# A nanobody at the strand and helix of acylphosphatase

A phenylalanine stood out at this site on bacterial acylphosphatase as its only aromatic residue. It sat between valines on a β-strand, with charged residues farther along in both directions and a helix running alongside.

Target sequence: MQRCFVRVSGKVQGVWYRASAKARAQELGLTGYVKNLEDGQVALVLQGAEPAVAQMLDWCAQGPEQAKVDRVFVDDDWGDEIFLDFSVED

Starting nanobody (VHH) sequence: EVQLLESGGGEVQPGGSLRLSCAASGFSIIIYPMSWYRQAPGKQREWVSTISIDGTTDYAESVKGRFTISRDNAKNTLYLQMSSLRAEDTAVYYCARHVVVLFDPRSDPPFAVWGQGTLVTVKP

Folding the sequences together gives this model.
């Protein structure tokens, strides 16, 4: 079980990033969430198998076609909540 | 606790080969970009090679074609296979874990975790 917190910066809000992230995370069997932050970043929590988390992190660096991702920070020593699904949060 | 432990350094003749290892603990090496850097005596630390989370590799021009970065995910270990070694390759070699997926490895990123280093000496 791999868990990490992710912060994504760039042109990542208002470009369908959260909806696309949810779809990709579900394809990979991950749980957690994605949300917009007030500073313009997108935050994610990812839980699942190490290979699936790695694939999702690679996707996060690309984003959907309309996004322009500048930076992706990863912190795997963050939180201990168990998630049963993957949700878009506000 | 996050730790990186380099090994495999030593003395070698010009044209020789060495394989450096970096054993990682406290994290999975497949979810972070991993790099090798080196520092020769009296010089600034310079970037050598990076393996990205998707497995894509990149190399400094000075080592392209001679060095190969790789990882063994089951052993949680990063490698640097060095061949055709030259006197200018003499340095302490450092393993680094980056916490930023998109970054310029030629810059010294502020969020890397470093090992203690392993000395490679190429005899004149």
């Amino acid at each position: 079980m791999q868990r990490c917190f992710v912060r994504v910066s760039g042109k990542v809000q208002g470009v369908w990033y959260r909806a696309s992230a949810k779809a990709r995370a579900q394809e990979l069997g991950l749980t957690g969430y994605v949300k917009n932050l007030e500073d313009g970043q997108v935050a994610l929590v990812l839980q699942g198998a190490e290979p699936a988390v790695a694939q999702m992190l690679d996707w996060c660096a690309q984003g959907p076609e309309q996004a322009k991702v500048d930076r992706v920070f990863v912190d795997d020593d963050w939180g201990d909540e168990i998630f049963l699904d993957f949700s878009v949060e506000d | 606790e996050v730790q990186l432990l380099e090994s495999g350094g030593g003395e070698v003749q010009p044209g020789g080969s060495l394989r450096l290892s970096c054993a990682a603990s406290g994290f999975s090496i497949i979810i972070y970009p991993m790099s090798w850097y080196r520092q020769a005596p009296g010089k600034q630390r310079e970037w050598v090679s990076t393996i990205s989370i998707d497995g894509t590799t990149d190399y400094a021009e000075s080592v392209k074609g001679r060095f190969t970065i790789s990882r063994d995910n089951a052993k949680n270990t990063l490698y640097l296979q060095m061949s055709s070694l030259r006197a200018e390759d003499t340095a302490v070699y450092y393993c680094a874990r980056h916490v930023v997926v998109l970054f310029d490895p030629r810059s010294d990123p502020p969020f890397a975790v470093w090992g203690q280093g392993t000395l490679v000496t190429v005899k004149p």

Residues were numbered sequentially along each chain, without an antibody numbering scheme. All structures and binding changes came from a model's predictions of each variant's interface, and none was measured.

In the starting design, the binder's third hypervariable loop, CDR3, lay along the strand carrying target Phe73. Binder Val99 and Val101 made backbone hydrogen bonds with target Val74 and Val72, as neighbouring strands do in a β-sheet. CDR1 reached from the helix to target Asp76, just past the strand, while Ile53 of CDR2 rested on target Leu57 and Asp58 in the helix. Each round compared a variant with the parent, meaning the best design up to that point.

## CDR1 and the cleft between helix and strand

Round 1 made the mutation Y32N in CDR1, and the variant came out far behind in the prediction. In the parent, binder Tyr32 lay against target Val74 and Asp76 and hydrogen-bonded to both the backbone and side chain of Asp76. With asparagine there, the model could not place the nanobody reliably. An amide can form hydrogen bonds, but this one probably lacked the reach and broad surface of the ring.

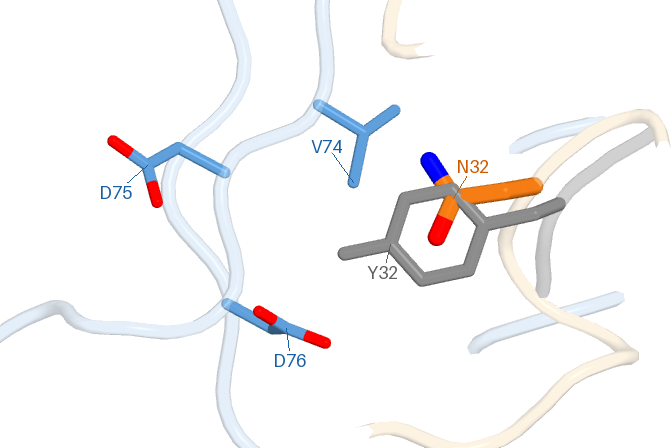
Y32N beside target Val74, Asp75 and Asp76, with the old side chain in gray, the new one in orange and target residues in blue. Here and below, any dashes link polar atoms that lie close in one sampled model; the discussion ignores those that don't recur across predictions.

Round 2 combined S28R with Y32Q and also finished far behind the parent. Binder Ser28 had hydrogen-bonded to target Glu50 near the start of the helix. Arginine could in principle pair with that glutamate, and glutamine reaches farther than asparagine, yet no dependable complex emerged. Either mutation, or both, could have been responsible.

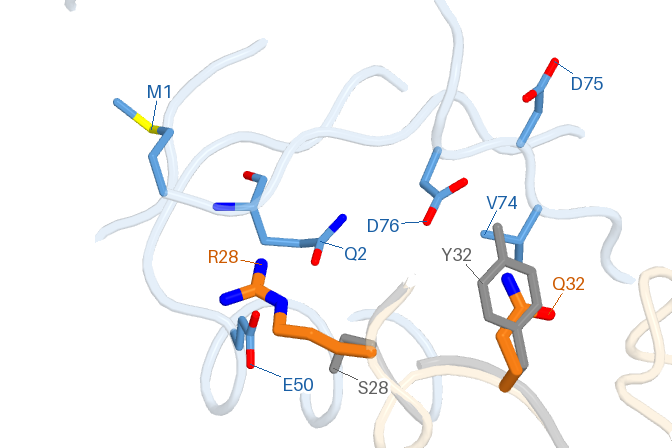
S28R and Y32Q, laid onto the parent's pose, with target Gln2, Glu50, Val74 and Asp76.

In round 3, Y32K fell far behind in the prediction. Lysine offered a positive charge near target Asp76, but the binding mode became uncertain. A flexible, charged chain was apparently no substitute for a flat ring that also covered target Val74.

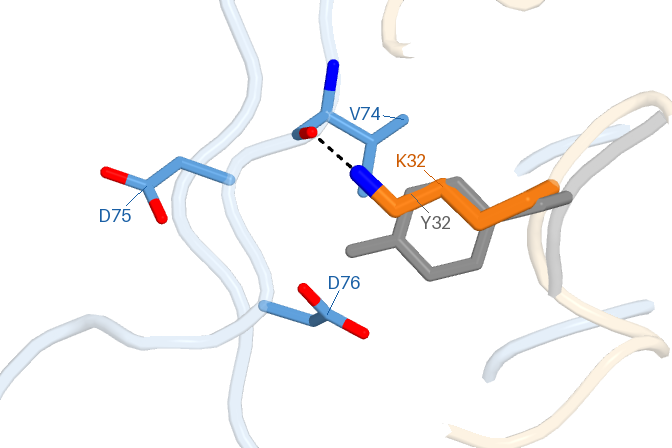
Y32K with target Val74, Asp75 and Asp76.

Round 4 paired I31N in CDR1 with L102Y in CDR3, and the pair trailed the parent by a wide margin. Binder Ile31 had nestled among target Gln2, Ala54, Leu57 and Asp76, while binder Leu102 met target Ala61 and Val69 at the other end of the site. The variant had no trustworthy placement. Added polarity at position 31 and added bulk at position 102 were both plausible causes, and the round did not separate them.

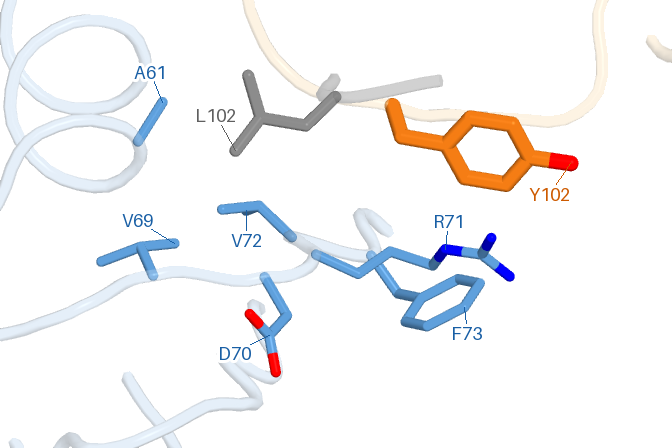
L102Y with target Ala61 and the strand from Val69 to Phe73.

With I31W alone, round 5 came out far behind. Tryptophan kept this binder position hydrophobic, but the model no longer settled on a complex. The space that isoleucine had occupied beside target Ala54 and Leu57 may have been too small for an indole ring.

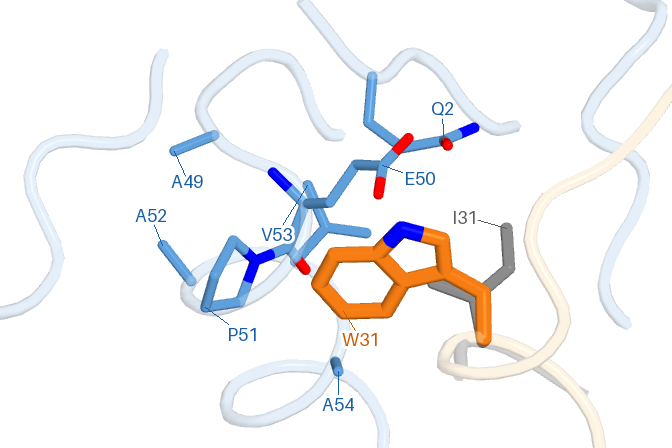
I31W, laid onto the parent's pose, with target Gln2 and Ala49 through Ala54.

Round 6 tried S28T, which landed far behind in the prediction. Threonine retained a hydroxyl like the one binder Ser28 had offered to target Glu50, and it added only a methyl group, yet the nanobody's position became doubtful. Branching might have disturbed the loop, but the contacts did not explain so large an effect. The starting design remained the parent.

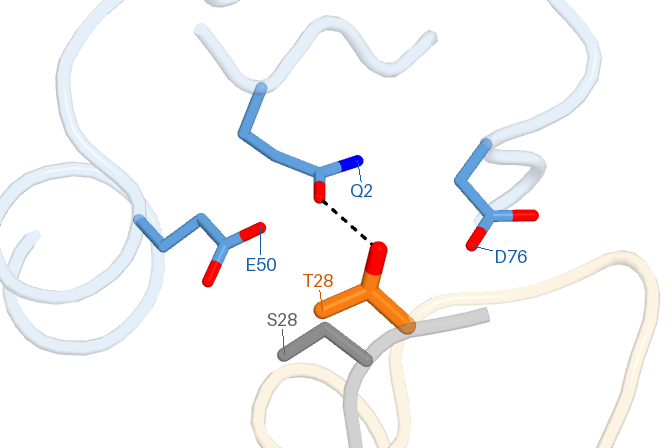
S28T with target Gln2, Glu50 and Asp76.

## The strand around target Val74

Round 7 introduced V101L in CDR3, and it came out far ahead in the prediction. Binder Val101 had touched only target Val72, to which it was also hydrogen-bonded through the backbone. Leucine preserved both interactions and extended to target Val74 on the strand and Leu57 on the helix.

Side chains alternate between the faces of a β-strand, so target Val72 and Val74 pointed the same way and formed a hydrophobic patch with Leu57. Leucine, longer than valine by one carbon, probably filled space over this patch that valine had left open. V101L was carried forward.

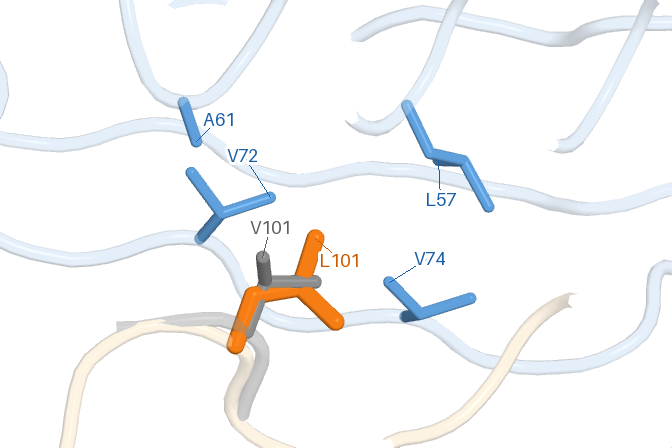
V101L among target Leu57, Ala61, Val72 and Val74.

In round 8, Y32I left the variant far behind this new parent. Where binder Tyr32 had rested on target Val74 and Asp76, isoleucine gave no reliable arrangement to inspect. A branched hydrophobic residue had thus fared as poorly as the polar and charged ones, which suggested that the ring's shape and size mattered beyond its hydrophobicity.

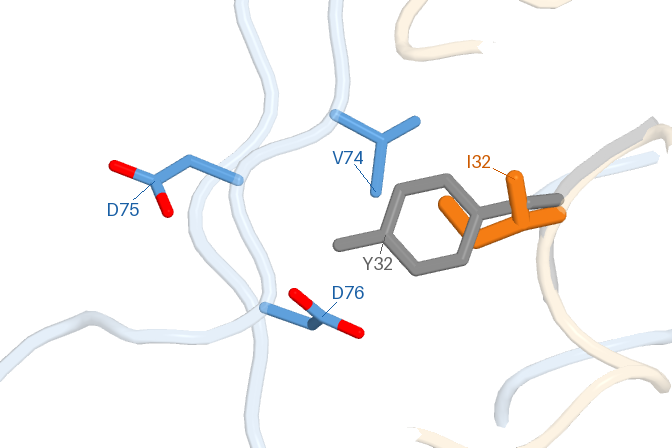
Y32I with target Val74, Asp75 and Asp76.

Round 9 made V99N, which came out ahead in the prediction. Like valine, binder Asn99 leaned on target Phe73 and paired with target Val74 through the backbone. Its side chain added a hydrogen bond to the backbone of Val74, and binder Val100 and Phe111 now also met the Phe73 ring.

The edge of a β-sheet exposes backbone groups that an amide side chain can satisfy. The added bond may have helped seat CDR3 more closely around the phenylalanine. V99N joined V101L in the parent.

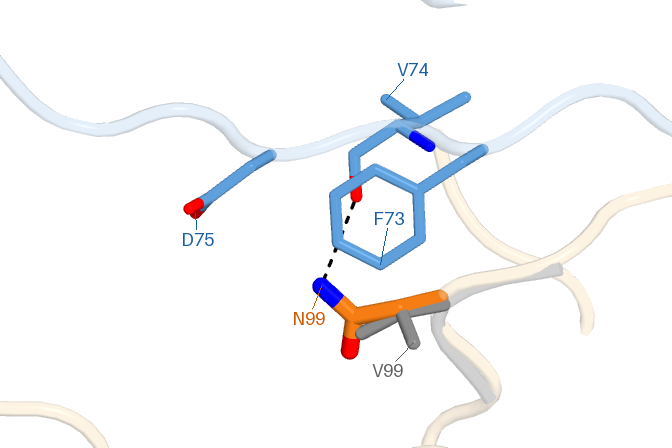
V99N with target Phe73, Val74 and Asp75.

N99L, in round 10, dropped far behind. Leucine maintained the contact with target Phe73 and the backbone pairing with Val74, but it could not supply the side-chain hydrogen bond. Binder Val100 and Phe111 also lost touch with Phe73. The contacts gained in the previous round thus disappeared together, suggesting that an amide suited this position better than extra hydrophobic surface did. Asn99 stayed.

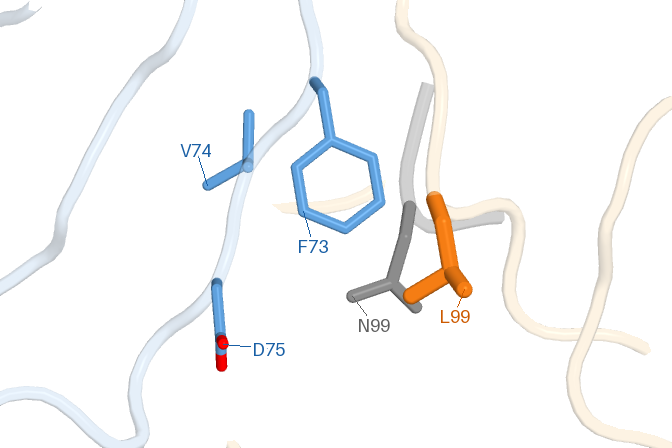
N99L with target Phe73, Val74 and Asp75.

## Around the charged residues of the site

Round 11 tested D54G in CDR2 and came out about level with the parent. Binder Asp54 had sat close to target Asp58, a pairing of like charges, whereas glycine only grazed that residue. The repulsion may have been weak, or its removal may have been offset by a more flexible loop. The mutation was not kept.

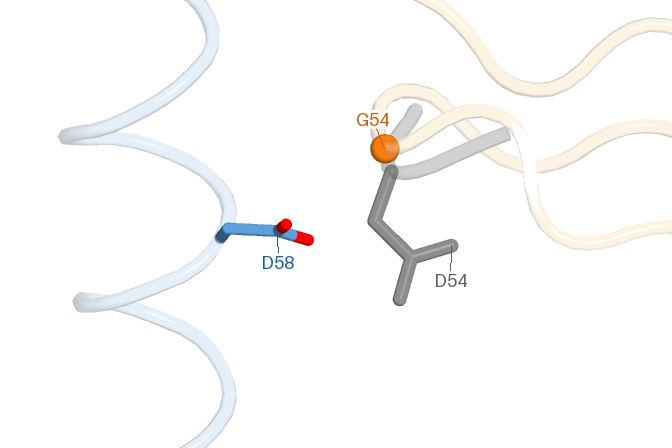
D54G with target Asp58.

In round 12, V100N came out behind in the prediction. Asparagine retained valine's contacts with target Arg71 and Phe73 and added a hydrogen bond to the backbone of target Val72. Binder Leu102 gained contact with target Asp70 and Arg71, while binder Phe111 came away from Phe73.

The substitution that had helped at position 99 therefore hurt one residue along, despite a new hydrogen bond. Valine may have been a better partner for the ring and the nonpolar stem of the arginine, or the lost Phe111 contact may have mattered. The parent kept Val100.

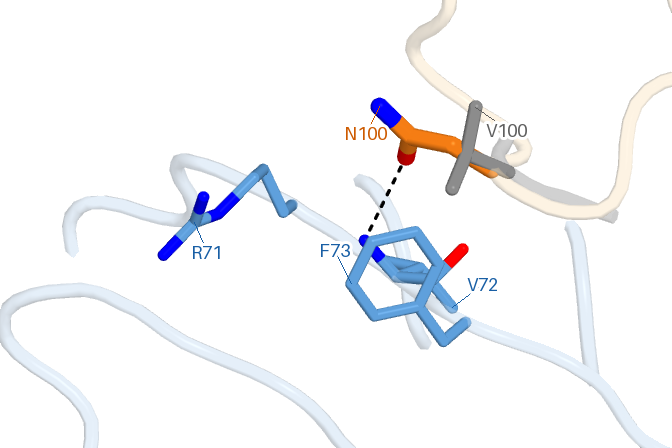
V100N with target Arg71, Val72 and Phe73.

Round 13 brought Y32F and D54S together, and the variant moved ahead of the parent. Binder Phe32 still lay against target Val74 and Asp76, although tyrosine's hydrogen bonds to Asp76 were gone. Binder Arg97 in CDR3 now formed a salt bridge with that aspartate. In CDR2, Ser54 removed the like charge near target Asp58 and made only slight contact with it.

The ring at position 32 thus appeared more important than its hydroxyl, whose removal may have opened Asp76 to the arginine. The level result for D54G hinted that charge relief alone was not the explanation, but serine differs from glycine, and neither mutation could be credited separately. Both were carried forward.

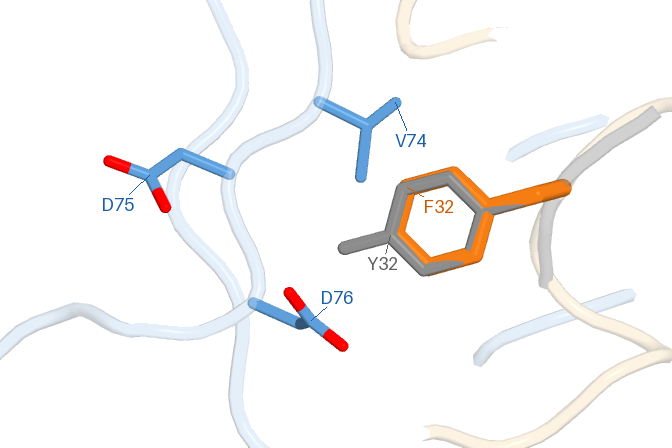
Y32F with target Val74, Asp75 and Asp76.

## Target Phe73 and the rim of the interface

Round 14, with G26T and F111Y, roughly tied with the parent. Binder position 26 in CDR1 only brushed target Asp76, whether as glycine or threonine. In CDR3, Tyr111 rested on target Phe73 as phenylalanine had. The similar contacts fitted the similar outcome, and neither mutation was retained.

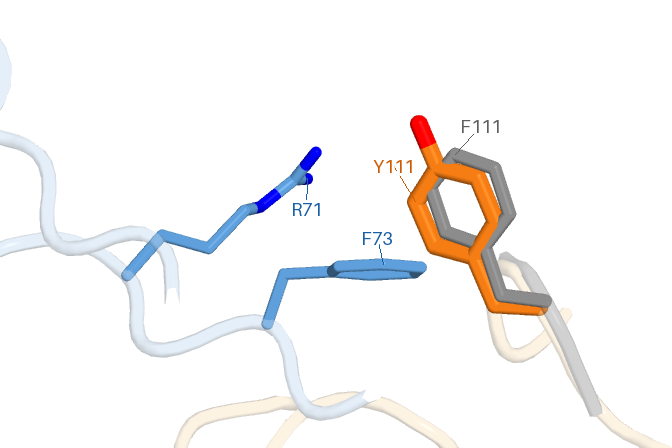
F111Y with target Arg71 and Phe73.

Round 15 combined N99H and D108N, which put the variant far behind in the prediction. The model could not position it with confidence. Binder Asp108 had made no consistent contact with the target, whereas Asn99 had engaged target Phe73 and Val74. A poor fit of the histidine ring against the strand was therefore a plausible cause, although an effect of D108N on the shape of CDR3 could not be excluded.

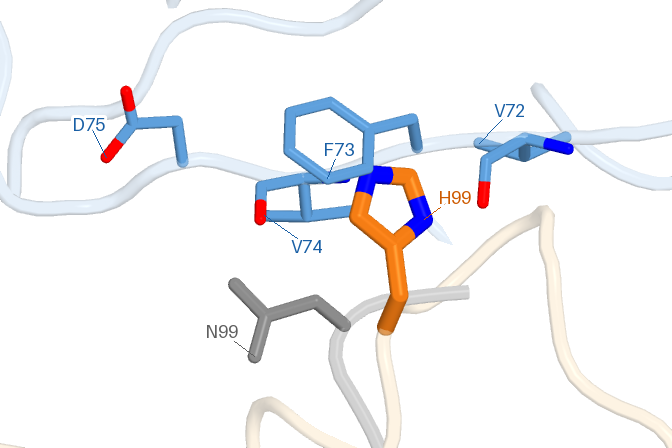
N99H, laid onto the parent's pose, with target Val72, Phe73, Val74 and Asp75.

In round 16, P110A came out neither ahead nor behind. Binder Pro110 had skimmed target Arg71, and alanine made no lasting contact. Neither that light touch nor proline's rigidity seemed to contribute much, and the parent was unchanged.

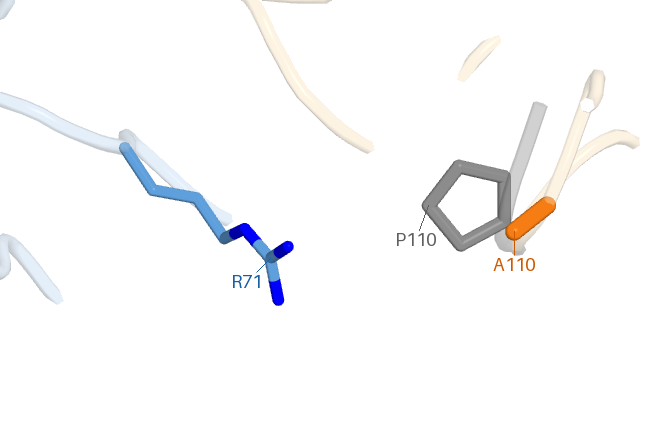
P110A with target Arg71.

F111D finished about even with the parent in round 17. Binder Asp111 still touched target Phe73 and gained a salt bridge to target Arg71, but the side chain of binder Asn99 lost its hydrogen bond to the target Val74 backbone. The gain and loss may have cancelled. Surface salt bridges also often yield little, because both charges give up favorable interactions with water. Phe111 stayed.

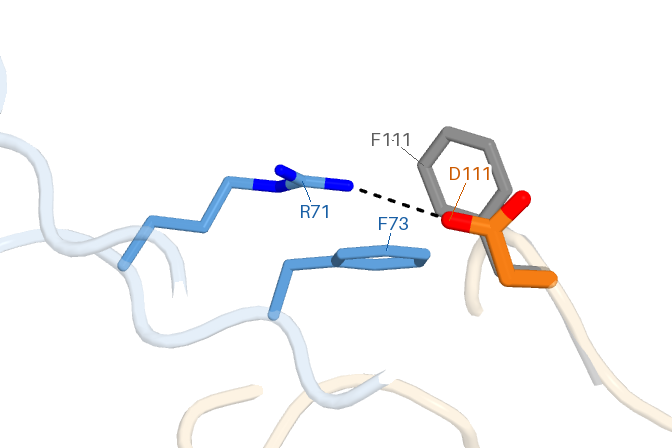
F111D with target Arg71 and Phe73.

Round 18 made N99Q, and the prediction was essentially unchanged. Glutamine reproduced the contact with target Phe73, the backbone pairing with target Val74 and the side-chain hydrogen bond to that residue's backbone. The position apparently accepted an amide of either length, and the parent kept asparagine.

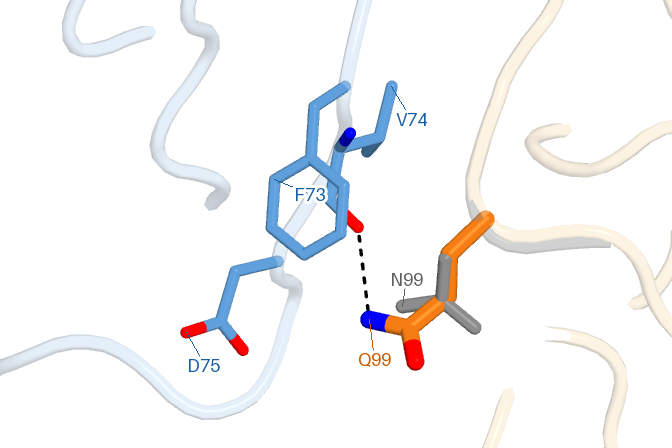
N99Q with target Phe73, Val74 and Asp75.

## The interface as a whole

The best design was the variant from round 13, which carried Y32F, D54S, V99N and V101L. It came out far ahead of the starting design in the prediction, and its interface was modelled with confidence.

Final nanobody sequence: EVQLLESGGGEVQPGGSLRLSCAASGFSIIIFPMSWYRQAPGKQREWVSTISISGTTDYAESVKGRFTISRDNAKNTLYLQMSSLRAEDTAVYYCARHNVLLFDPRSDPPFAVWGQGTLVTVKP

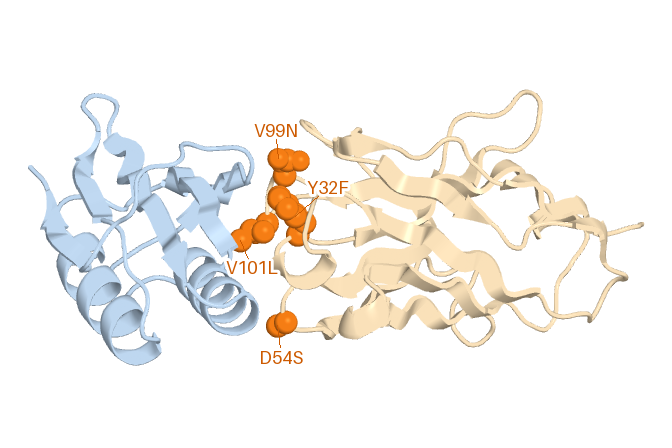
The whole final complex, with the target in pale blue, the binder in pale orange and the side chains that differ from the start as orange spheres.

The predictions favored a binder whose CDR3 paired its backbone with target Val72 and Val74 and covered both faces of that strand. On the face toward the helix, they preferred leucine at binder position 101, long enough to reach target Leu57, with binder Leu102 lying nearby on target Ala61 and Val69. Around target Phe73, they favored an amide at binder position 99, either asparagine or glutamine, and valine over asparagine at position 100.

In CDR1, the predictions favored an aromatic ring at position 32, isoleucine at 31 and serine at 28, facing target Glu50. In the best design, binder Ile30 and Ile53 covered the helix and Arg97 paired with target Asp76, although none of these was varied. Binder positions 26, 54, 110 and 111 tolerated the replacements tried.

The changes to avoid, by these predictions, were a nonaromatic residue at binder position 32, a bulky ring at 31, branching at 28, an aliphatic side chain at 99 and asparagine at 100. An added hydrogen bond or salt bridge did not by itself improve predicted binding, and the favored designs added contacts while keeping the existing hydrophobic fit to the strand.